# Reading an antibody interface, one swap at a time

Target, mycothiol acetyltransferase from Alphaproteobacteria: MSAALHLARPEDIERLLGLVAAFHKEEGLESTDEARYAALIPLLEGIPHGCIYLIGPARAPLGYVIVTFGWSVEFGGMDGFVDEIYIRPAVRGRGIATEVLIQLPKALATAGLTALHLEVERENETAQRLYTRTGFRPRERYMLMSKTL

Starting antibody, heavy chain (H:) then light chain (L:), each numbered sequentially: VH: DVQLQESGPSLVKPSQTLSLTCSVTGDSIRLGQWSWIRKFPGNRLEYMGYVDPFGGAEYNPSLKSRISITRDTSKNQYYLDLNSVTTEDTATYYCANFIGSYWGQGTLVTVSA VL: DIVLTQSPATLSVTPGNSVSLSCRASQSVKFLLHWYQQKSHESPRLLIKYASTLMSGIPSRFRGRGRGTRFRLSINSVETEDFGMYFCQQLGSSHWTFGGGTKLEIK

Co-folded model of the target and the binder:
């Protein structure tokens, strides 16, 4: 079975909430159902700040990917950032993430995105190899710095 | 402010294609999802479908064989094509954003021989 | 298709009184139901999304509630500007449908 991408719709909210809760638990992230709902529902409504794809069968998704949109003078316009990507543990190791990372940039390019970015842990050599073979390249002169507002 | 306005013919003959344009001002259509909805005589509303920014569209199953919704981001417009119309397609046609928080004024299309 | 049955078909009310409009779904749509108002010669106006979330700019006299198959729209102290058609819409399936509407008219 190939990994299909489906732009998530409002009726997918409860399935999506379950997947996001599982990912946040796996990553040790603290979030409530209320906070996850408040963050997800605007994206499902089609606000121009990001999008969500479900991976695999629409009625029984194998995972999801969330992309946020920005603007980069360096890359000449609208760009995207892979905010979250999650495959259920039971179906990992079957090439699903590779298919997603090949198909997703094609769909985003149709919407006019010029670049797609992500973060990966330095110690996660498996994920780094996956991203490299699907066309991502490290920007080693840079690091991410954040300030809570 | 986002504004939507329908344009196109008010009269179409049976078996022809009904073609409508929605012009959007006040925001770009590039990243949004954009819908067509129609209201029949007798106040029945029907969701016809929508186009997404990533090359996809979803259609009402009853219309799927004869409907097409497309867009042109350079003109900030999106379009309805409904093939093989009959008098039962007589309705007021609305363009709207995906969730229905912005609507056009509607355009009455009569299908008559 | 999920069928939405709105009742009553027509509701006559004196301004200042309160009313409640019903929308019943043929199968569960969870909370995925919208309420629209349409006045004569106007486009539909989204009042309430997802059963109970009041849209910005809609007066607080409007209130939605319900989940599953049974939903209600309440209007406290109806004002003359509230007369018109009211429609529910479900978003609980891959094909979105509307109810047949309730006409709210002056008694």
């Amino acid at each position: 079975m190939s990994a299909a991408l489906h732009l998530a719709r409002p009726e997918d909210i409860e399935r999506l909430l379950g997947l996001v809760a599982a990912f946040h638990k796996e990553e040790g992230l603290e979030s409530t159902d209320e906070a996850r709902y408040a963050a997800l529902i605007p994206l499902l409504e089609g606000i121009p700040h990001g999008c969500i794809y479900l991976i695999g069968p629409a009625r029984a998704p194998l995972g999801y990917v969330i992309v946020t949109f920005g603007w980069s003078v360096e890359f000449g316009g609208m760009d995207g950032f892979v905010d979250e990507i999650y495959i259920r543990p039971a179906v990992r190791g079957r090439g699903i993430a590779t298919e997603v990372l090949i198909q997703l940039p094609k769909a985003l390019a149709t919407a006019g995105l010029t670049a797609l970015h992500l973060e990966v842990e330095r110690e996660n050599e498996t994920a780094q190899r996956l991203y490299t073979r699907t066309g991502f390249r490290p920007r080693e002169r840079y690091m991410l710095m954040s300030k809570t507002l | 402010d986002v504004q939507l306005q329908e344009s196109g013919p008010s009269l179409v003959k049976p078996s022809q294609t009904l073609s409508l344009t929605c012009s959007v001002t006040g925001d770009s259509i590039r990243l949004g999802q954009w819908s067509w909805i129609r209201k029949f005589p007798g106040n029945r509303l029907e969701y016809m479908g929508y186009v997404d920014p990533f090359g996809g569209a979803e259609y009402n199953p009853s219309l799927k064989s004869r409907i097409s919704i497309t867009r042109d981001t350079s003109k900030n417009q999106y379009y309805l094509d409904l093939n093989s119309v009959t008098t039962e397609d007589t309705a007021t046609y609305y363009c709207a954003n995906f969730i229905g928080s912005y609507w056009g004024q509607g355009t009455l299309v009569t299908v008559s021989a | 298709d999920i069928v939405l049955t709105q009742s009553p078909a027509t509701l006559s009310v004196t301004p200042g009184n309160s009313v409640s409009l019903s929308c019943r779904a043929s199968q569960s749509v969870k909370f995925l139901l919208h309420w629209y108002q349409q006045k004569s010669h106007e486009s539909p106006r989204l009042l309430i999304k997802y059963a109970s979330t009041l849209m910005s700019g809609i007066p607080s006299r409007f209130r939605g509630r319900g989940r599953g198959t049974r939903f209600r729209l309440s209007i406290n102290s109806v004002e003359t500007e509230d007369f018109g058609m009211y429609f529910c819409q479900q978003l609980g399936s891959s094909h979105w449908t509307f109810g047949g509407g309730t006409k709210l008219e002056i008694k």

Every structure and every binding effect described here is computed; the effects are plausible, but they remain predictions that no experiment has confirmed.

## Trial 1: L:leucine 32 to phenylalanine

L:Leu32 sits in the light chain's first CDR loop, where it lies against target Glu11. What happens if this medium-sized greasy side chain becomes a large aromatic ring?

Predicted binding is weaker, so the starting antibody remains the current lead. L:Phe32 does touch more of the target, reaching Pro10, Glu11 and Ile13. But L:Phe31 loses Ile13, while L:Leu91 and L:Trp96 lose Pro10. The bulkier ring probably gains its contacts at its neighbors' expense.

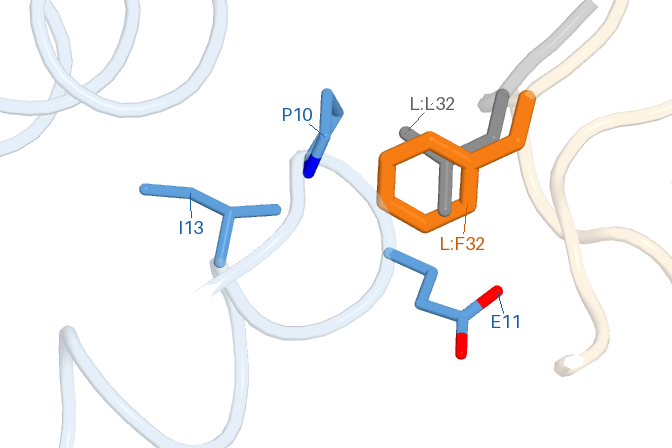
L:leucine 32 to phenylalanine, with the old side chain in gray, the new one in orange and target residues Pro10, Glu11 and Ile13 in blue. Only one of the repeated predictions is pictured each time, with dashes for its possible hydrogen bonds; some don't hold up in repeat predictions, and the text doesn't count them.

## Trial 2: L:tyrosine 50 to tryptophan

L:Tyr50, in the second light-chain CDR, rests on target Ile41 and Glu45 and hydrogen-bonds to Glu45. Can a larger aromatic side chain do the same job here?

Predicted binding is stronger, and L:Trp50 joins the current lead. It keeps both contacts and the hydrogen bond, and adds Pro10, although L:Leu91 gives up its own contact there. A likely reason is that tryptophan offers more aromatic surface while still being able to hydrogen-bond.

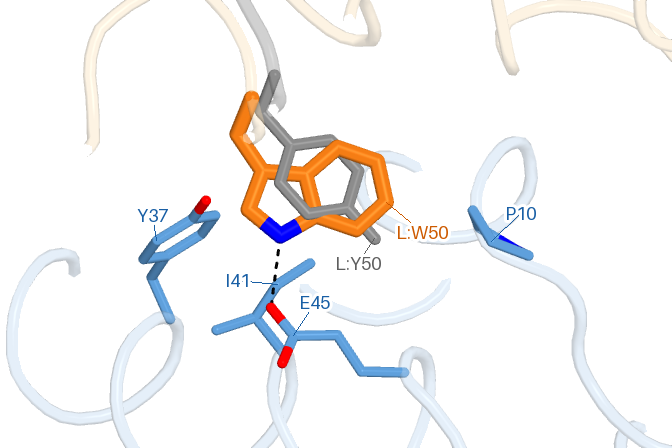
L:tyrosine 50 to tryptophan, shown with target residues Pro10, Tyr37, Ile41 and Glu45.

## Trial 3: H:glycine 56 to aspartate

H:Gly56 lies in the second heavy-chain CDR and has no lasting contact with the target. Is such a position free to accept a negative charge?

Not according to the model: predicted binding is weaker, and glycine stays. H:Asp56 finds no lasting contact either. The one recorded loss is nearby, where H:Phe54 no longer touches target Cys51. That is a thin basis for the result, which the contacts do not really explain.

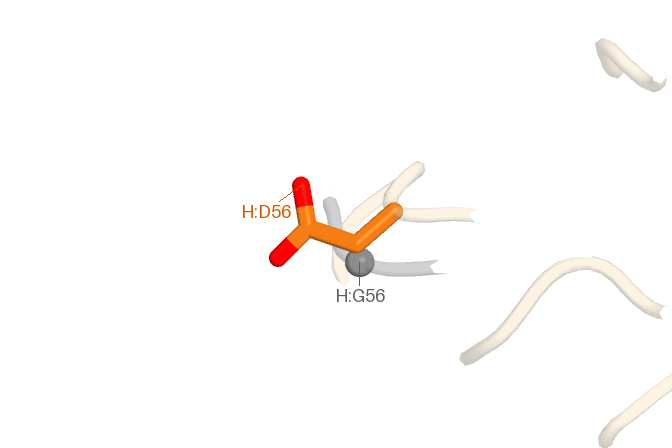
H:glycine 56 to aspartate, with no target residue close enough to be drawn.

## Trial 4: L:lysine 30 to tyrosine

L:Lys30, in the first light-chain CDR, lies along target Glu14 and forms a salt bridge with it. Could an aromatic side chain replace that charged partner?

Predicted binding is much weaker, and lysine stays in the current lead. The model gives no dependable placement for L:Tyr30, so its new contacts cannot be read. What is certain is that tyrosine lacks lysine's positive charge and cannot rebuild the salt bridge, which probably contributes to the drop.

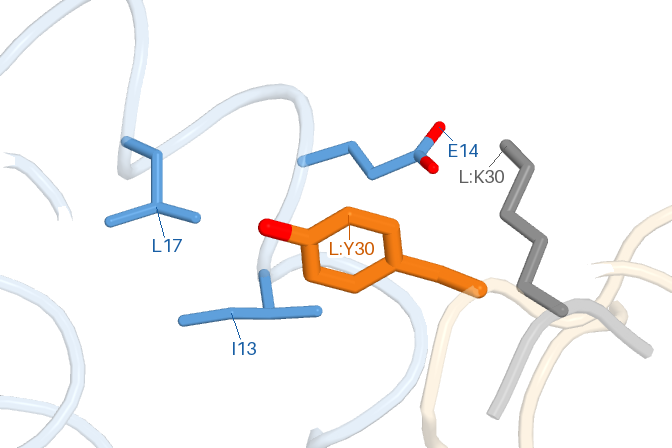
L:lysine 30 to tyrosine, shown with target residues Ile13, Glu14 and Leu17.

## Trial 5: H:phenylalanine 54 to leucine, L:leucine 32 to arginine, L:serine 94 to isoleucine

Three swaps arrive together. H:Phe54, in the second heavy-chain CDR, fills a greasy area formed by target Leu7, Cys51, Ala107, Leu108 and Ala111. L:Leu32 touches Pro10 and Glu11. L:Ser94, in the third light-chain CDR, uses its backbone to hydrogen-bond with Arg9. Can all three change at once?

Predicted binding is much weaker, and none of the swaps is kept. The new side chains have no reliable placement, so the fall cannot be divided among them. One plausible contributor is leucine's smaller size, which would leave less surface to fill the area H:Phe54 occupies.

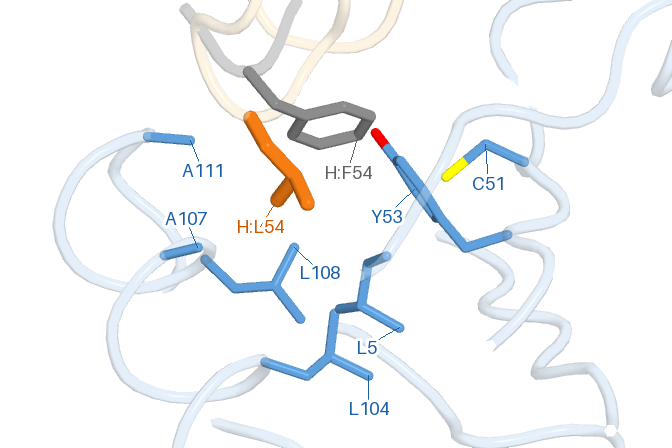
H:phenylalanine 54 to leucine, shown with target residues Leu5, Cys51, Tyr53, Leu104, Ala107, Leu108 and Ala111.

## Trial 6: H:glutamine 33 to arginine

H:Gln33, in the first heavy-chain CDR, makes only slight contact with target Leu7 and Gly46. Would a longer, positively charged side chain find more to hold?

Predicted binding is stronger, and H:Arg33 enters the current lead. It now lies against Leu7, and its side chain hydrogen-bonds to the backbone of target Ala8. Arginine's extra length and its several hydrogen-bonding groups probably help it here.

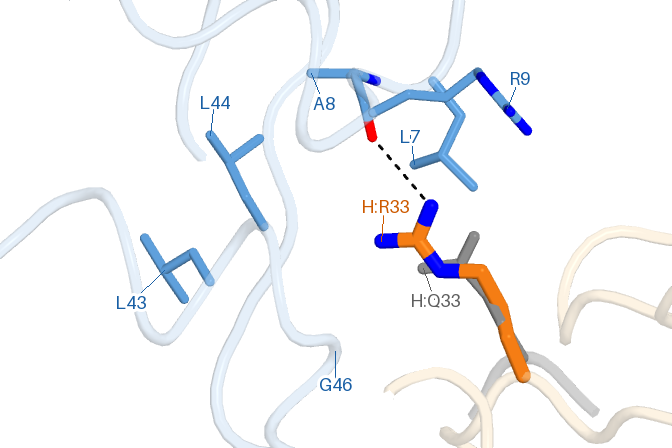
H:glutamine 33 to arginine, shown with target residues Leu7, Ala8, Arg9, Leu43, Leu44 and Gly46.

## Trial 7: H:glycine 32 to arginine, H:aspartate 52 to alanine, H:phenylalanine 98 to tyrosine

Here three heavy-chain positions change, one in each CDR. H:Gly32 just brushes target Gly46, H:Asp52 rests on Leu7, and H:Phe98 rests on Pro10. Does the set help or hurt?

Predicted binding is stronger, and all three swaps are carried forward. H:Arg32 gains Pro48, H:Ala52 keeps only a trace of contact with Leu7, and H:Tyr98 stays on Pro10. Around them, H:Arg33 adds a hydrogen bond to the backbone of Leu43 and a contact with Gly46, and H:Arg30 bonds to the backbone of Ala111. H:Tyr50 loses its hydrogen bond to Arg9. Removing the negative charge at 52 may free the nearby arginines to engage the target, but no trial separates the three swaps.

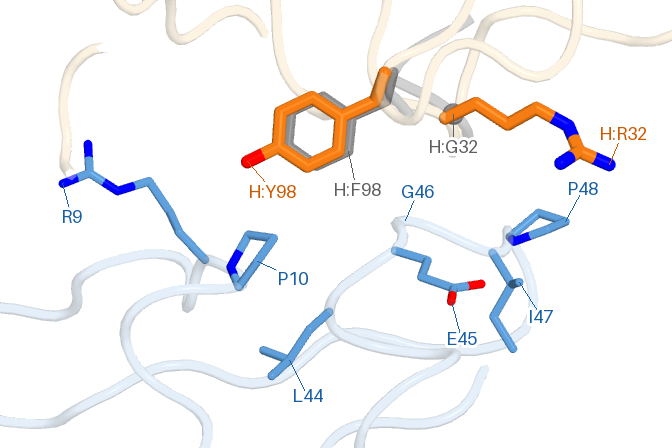
H:glycine 32 to arginine and H:phenylalanine 98 to tyrosine, shown with target residues Arg9, Pro10, Leu44, Glu45, Gly46, Ile47 and Pro48.

## Trial 8: H:arginine 33 to tyrosine, H:glutamate 58 to aspartate, H:isoleucine 99 to valine

H:Arg33 now holds Leu7, Gly46 and the backbones of Ala8 and Leu43. H:Glu58, in the second CDR, forms a salt bridge with target Arg9, and H:Ile99, in the third, lies against Glu45. Can the first become aromatic while the other two merely shrink?

Predicted binding is much weaker, and the current lead is unchanged. None of the new side chains is placed dependably, so the blame cannot be assigned. Tyrosine's lack of arginine's charge and multiple bonding groups is one possible factor.

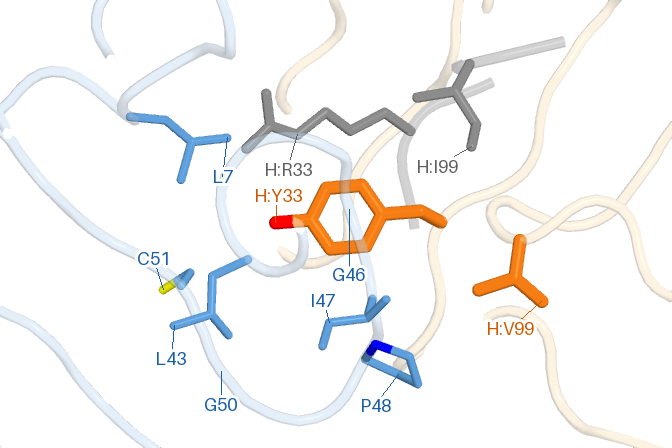
H:arginine 33 to tyrosine and H:isoleucine 99 to valine, shown with target residues Leu7, Leu43, Gly46, Ile47, Pro48, Gly50 and Cys51.

## Trial 9: L:leucine 91 to valine

L:Leu91, in the third light-chain CDR, has only light contact with target Pro10 and Glu11. Does trimming it matter?

Hardly: predicted binding is about the same, and leucine is retained. L:Val91 makes the same light contacts. Small gains by H:Phe54 at Leu113 and H:Glu58 at Arg9 sit beside the loss of L:Leu32's contact with Pro10. A side chain that contributes little can probably be shortened at little cost.

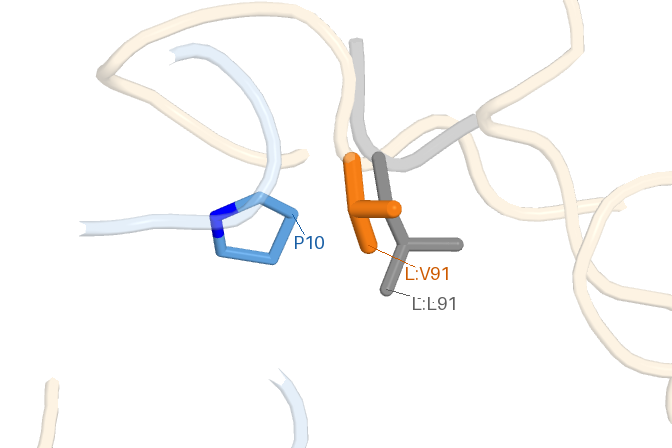
L:leucine 91 to valine, shown with target residue Pro10.

## Trial 10: H:arginine 33 to lysine

This swap keeps the positive charge at H:33 but changes the group that carries it. Is charge alone enough to hold Leu7, Gly46 and the backbones of Ala8 and Leu43?

Predicted binding is weaker, so arginine stays. H:Lys33 is left with slight contact to Leu7 and Ala8, and both hydrogen bonds are gone. Lysine has fewer hydrogen-bonding groups than arginine, which likely makes it a poorer match for this stretch of backbone.

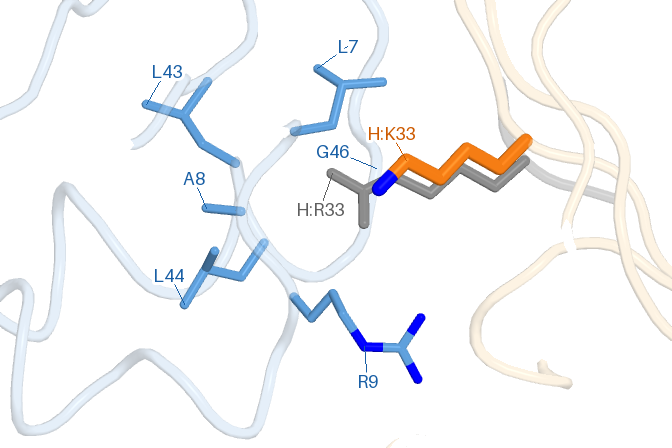
H:arginine 33 to lysine, shown with target residues Leu7, Ala8, Arg9, Leu43, Leu44 and Gly46.

## Trial 11: H:arginine 32 to tyrosine, L:lysine 30 to arginine, L:leucine 91 to glutamate

H:Arg32 rests on target Pro48, L:Lys30 pairs with Glu14, and L:Leu91 lightly touches Pro10 and Glu11. One swap preserves a positive charge, one removes one, and one adds a negative charge. How does the mixture fare?

Predicted binding is much weaker, and all three are dropped. The new contacts cannot be read with any trust. Placing L:Glu91 near target Glu11 risks repulsion between like charges, but the trial does not show which swap does the damage.

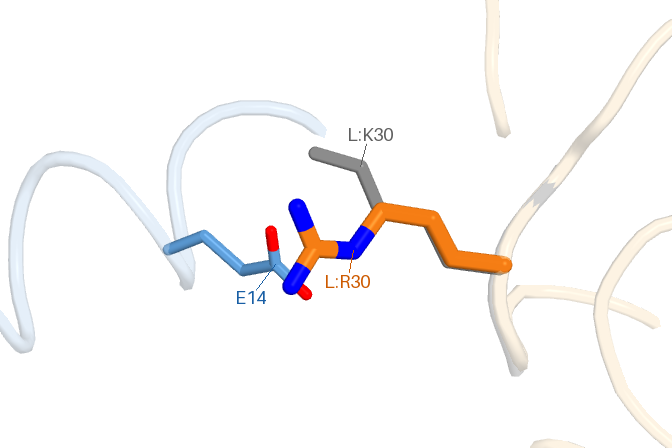
L:lysine 30 to arginine, with the variant laid onto the earlier design's pose and target residue Glu14 shown.

## Trial 12: L:lysine 30 to aspartate, L:glycine 92 to lysine, L:serine 94 to aspartate

L:Lys30 still pairs with Glu14. L:Gly92 grazes Glu11, and the backbone of L:Ser94 now hydrogen-bonds to Glu11. Can new charges in the third CDR make up for reversing the one at 30?

Predicted binding is weaker, and the current lead stands. L:Asp94 does form salt bridges with target Arg9 and Arg59, but it also sits close to the like-charged Glu11. L:Asp30 has no lasting contact, L:Lys92 still only grazes Glu11, and H:Glu58 loses its salt bridge with Arg9. The lost pairing with Glu14 may outweigh the new bridges, though the swaps were not tested apart.

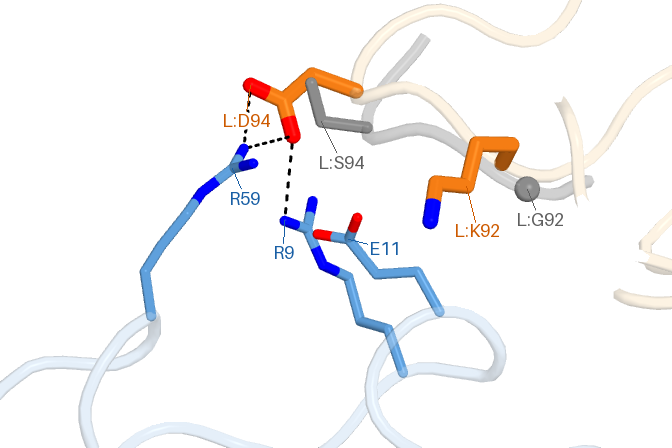
L:serine 94 to aspartate and L:glycine 92 to lysine, shown with target residues Arg9, Glu11 and Arg59.

## Trial 13: L:lysine 49 to tyrosine

L:Lys49 belongs to the framework, outside the CDR loops, yet it lies against target Glu45 and forms a salt bridge with it. Would tyrosine serve as well?

Predicted binding is much weaker, and lysine remains. L:Tyr49 has only faint contact with Glu45, and a new hydrogen bond from H:Arg33 to the backbone of Leu44 does not rescue the design. Losing the positive charge opposite Glu45 is the likely problem.

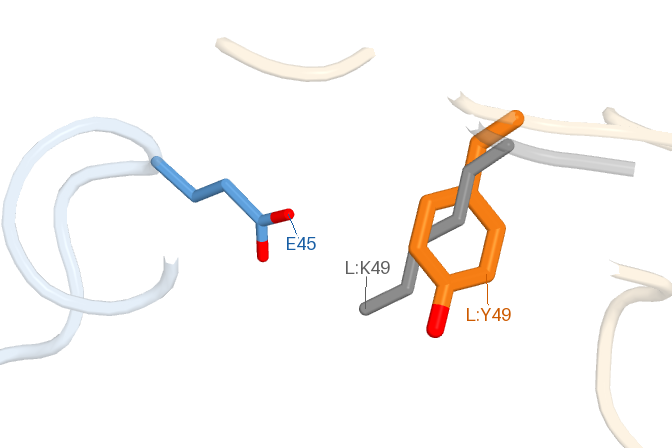
L:lysine 49 to tyrosine, shown with target residue Glu45.

## Trial 14: L:leucine 32 to valine

In the current lead, L:Leu32 touches target Pro10, Glu11 and Ile13. If a larger ring was no improvement here, what about a smaller greasy side chain?

Predicted binding is weaker again, and leucine holds its place. L:Val32 keeps only Pro10. Neighbors pick up some contacts, including L:Trp50 on Ile13 and L:Leu91 on Pro10, without making up the difference. Valine is probably too short to cover what leucine covers.

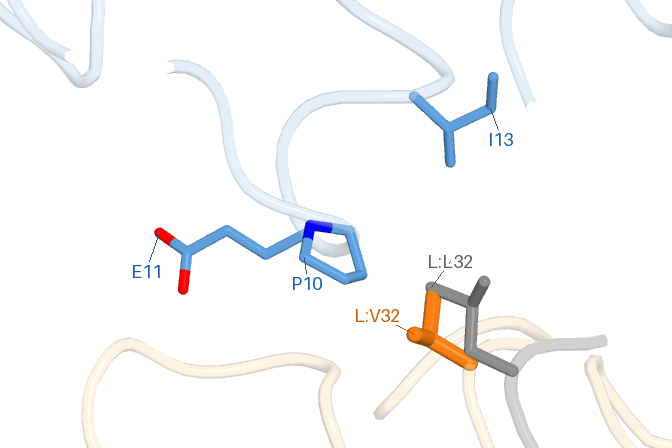
L:leucine 32 to valine, shown with target residues Pro10, Glu11 and Ile13.

## Trial 15: H:leucine 31 to isoleucine

H:Leu31, in the first heavy-chain CDR, lies against target Pro48, Phe69 and Met78. Isoleucine has the same atoms in a different branching pattern. Is the exchange harmless?

Predicted binding is much weaker, and leucine is kept. H:Ile31 touches the same three residues. Nearby, H:Arg30 loses Met78 and H:Arg33 loses Gly46, while H:Pro53 and H:Phe54 gain contacts. The changed shape may disturb the neighbors, but the contacts do not account for so large a drop.

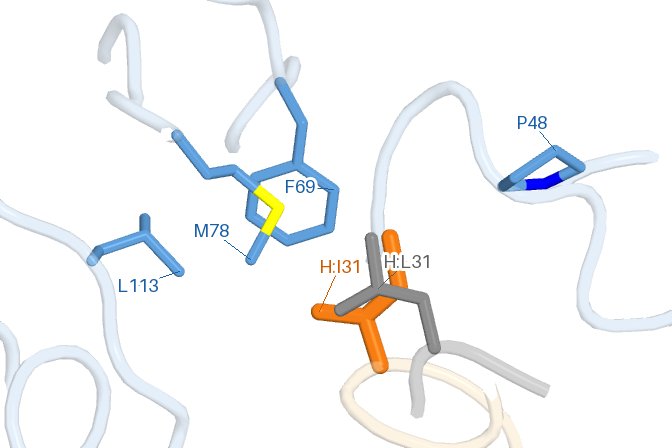
H:leucine 31 to isoleucine, shown with target residues Pro48, Phe69, Met78 and Leu113.

## The overall best design

The best design is the lead established in trial 7. It combines L:Trp50, H:Arg33, H:Arg32, H:Ala52 and H:Tyr98, and its predicted binding is much stronger than the starting antibody's.

Best design, heavy chain then light chain: VH: DVQLQESGPSLVKPSQTLSLTCSVTGDSIRLRRWSWIRKFPGNRLEYMGYVAPFGGAEYNPSLKSRISITRDTSKNQYYLDLNSVTTEDTATYYCANYIGSYWGQGTLVTVSA VL: DIVLTQSPATLSVTPGNSVSLSCRASQSVKFLLHWYQQKSHESPRLLIKWASTLMSGIPSRFRGRGRGTRFRLSINSVETEDFGMYFCQQLGSSHWTFGGGTKLEIK

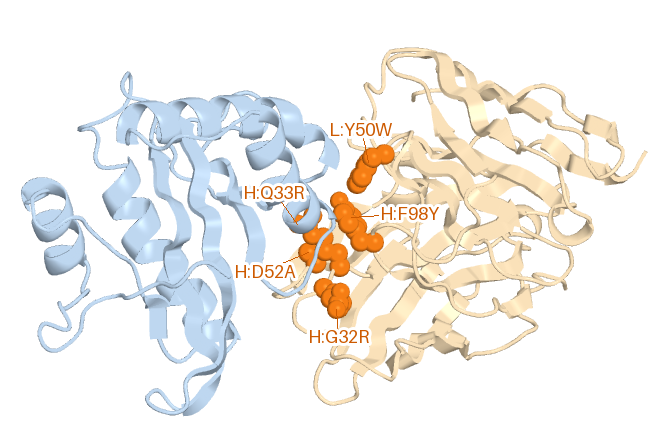
The whole final complex, with the target in pale blue, the binder in pale orange and the side chains that differ from the start as orange spheres.

## What this target wants from a binder

The predictions favor positive charge opposite the target's glutamates. L:Lys49 facing Glu45 and L:Lys30 facing Glu14 each lose much predicted binding when replaced by tyrosine alone. Arginine at L:30 was tried only in company, so its own effect is unknown.

At H:33 they favor arginine, which reaches the backbones of Ala8 and Leu43; glutamine and lysine both do worse. At L:50 they favor tryptophan, broad enough to span Pro10, Ile41 and Glu45 while keeping a hydrogen bond.

Greasy positions call for a close fit. L:32 prefers leucine to both phenylalanine and valine, and H:31 prefers leucine even to isoleucine. H:Phe54 fills a greasy area and looks worth keeping, though its replacement was tested only alongside other swaps. L:91 tolerates valine.

Be wary of negative charge near Glu11 and Glu14, and of assuming that a position without contacts is free to change, as H:56 shows. The gains from H:Arg32, H:Ala52 and H:Tyr98 belong to the set until each is tested alone.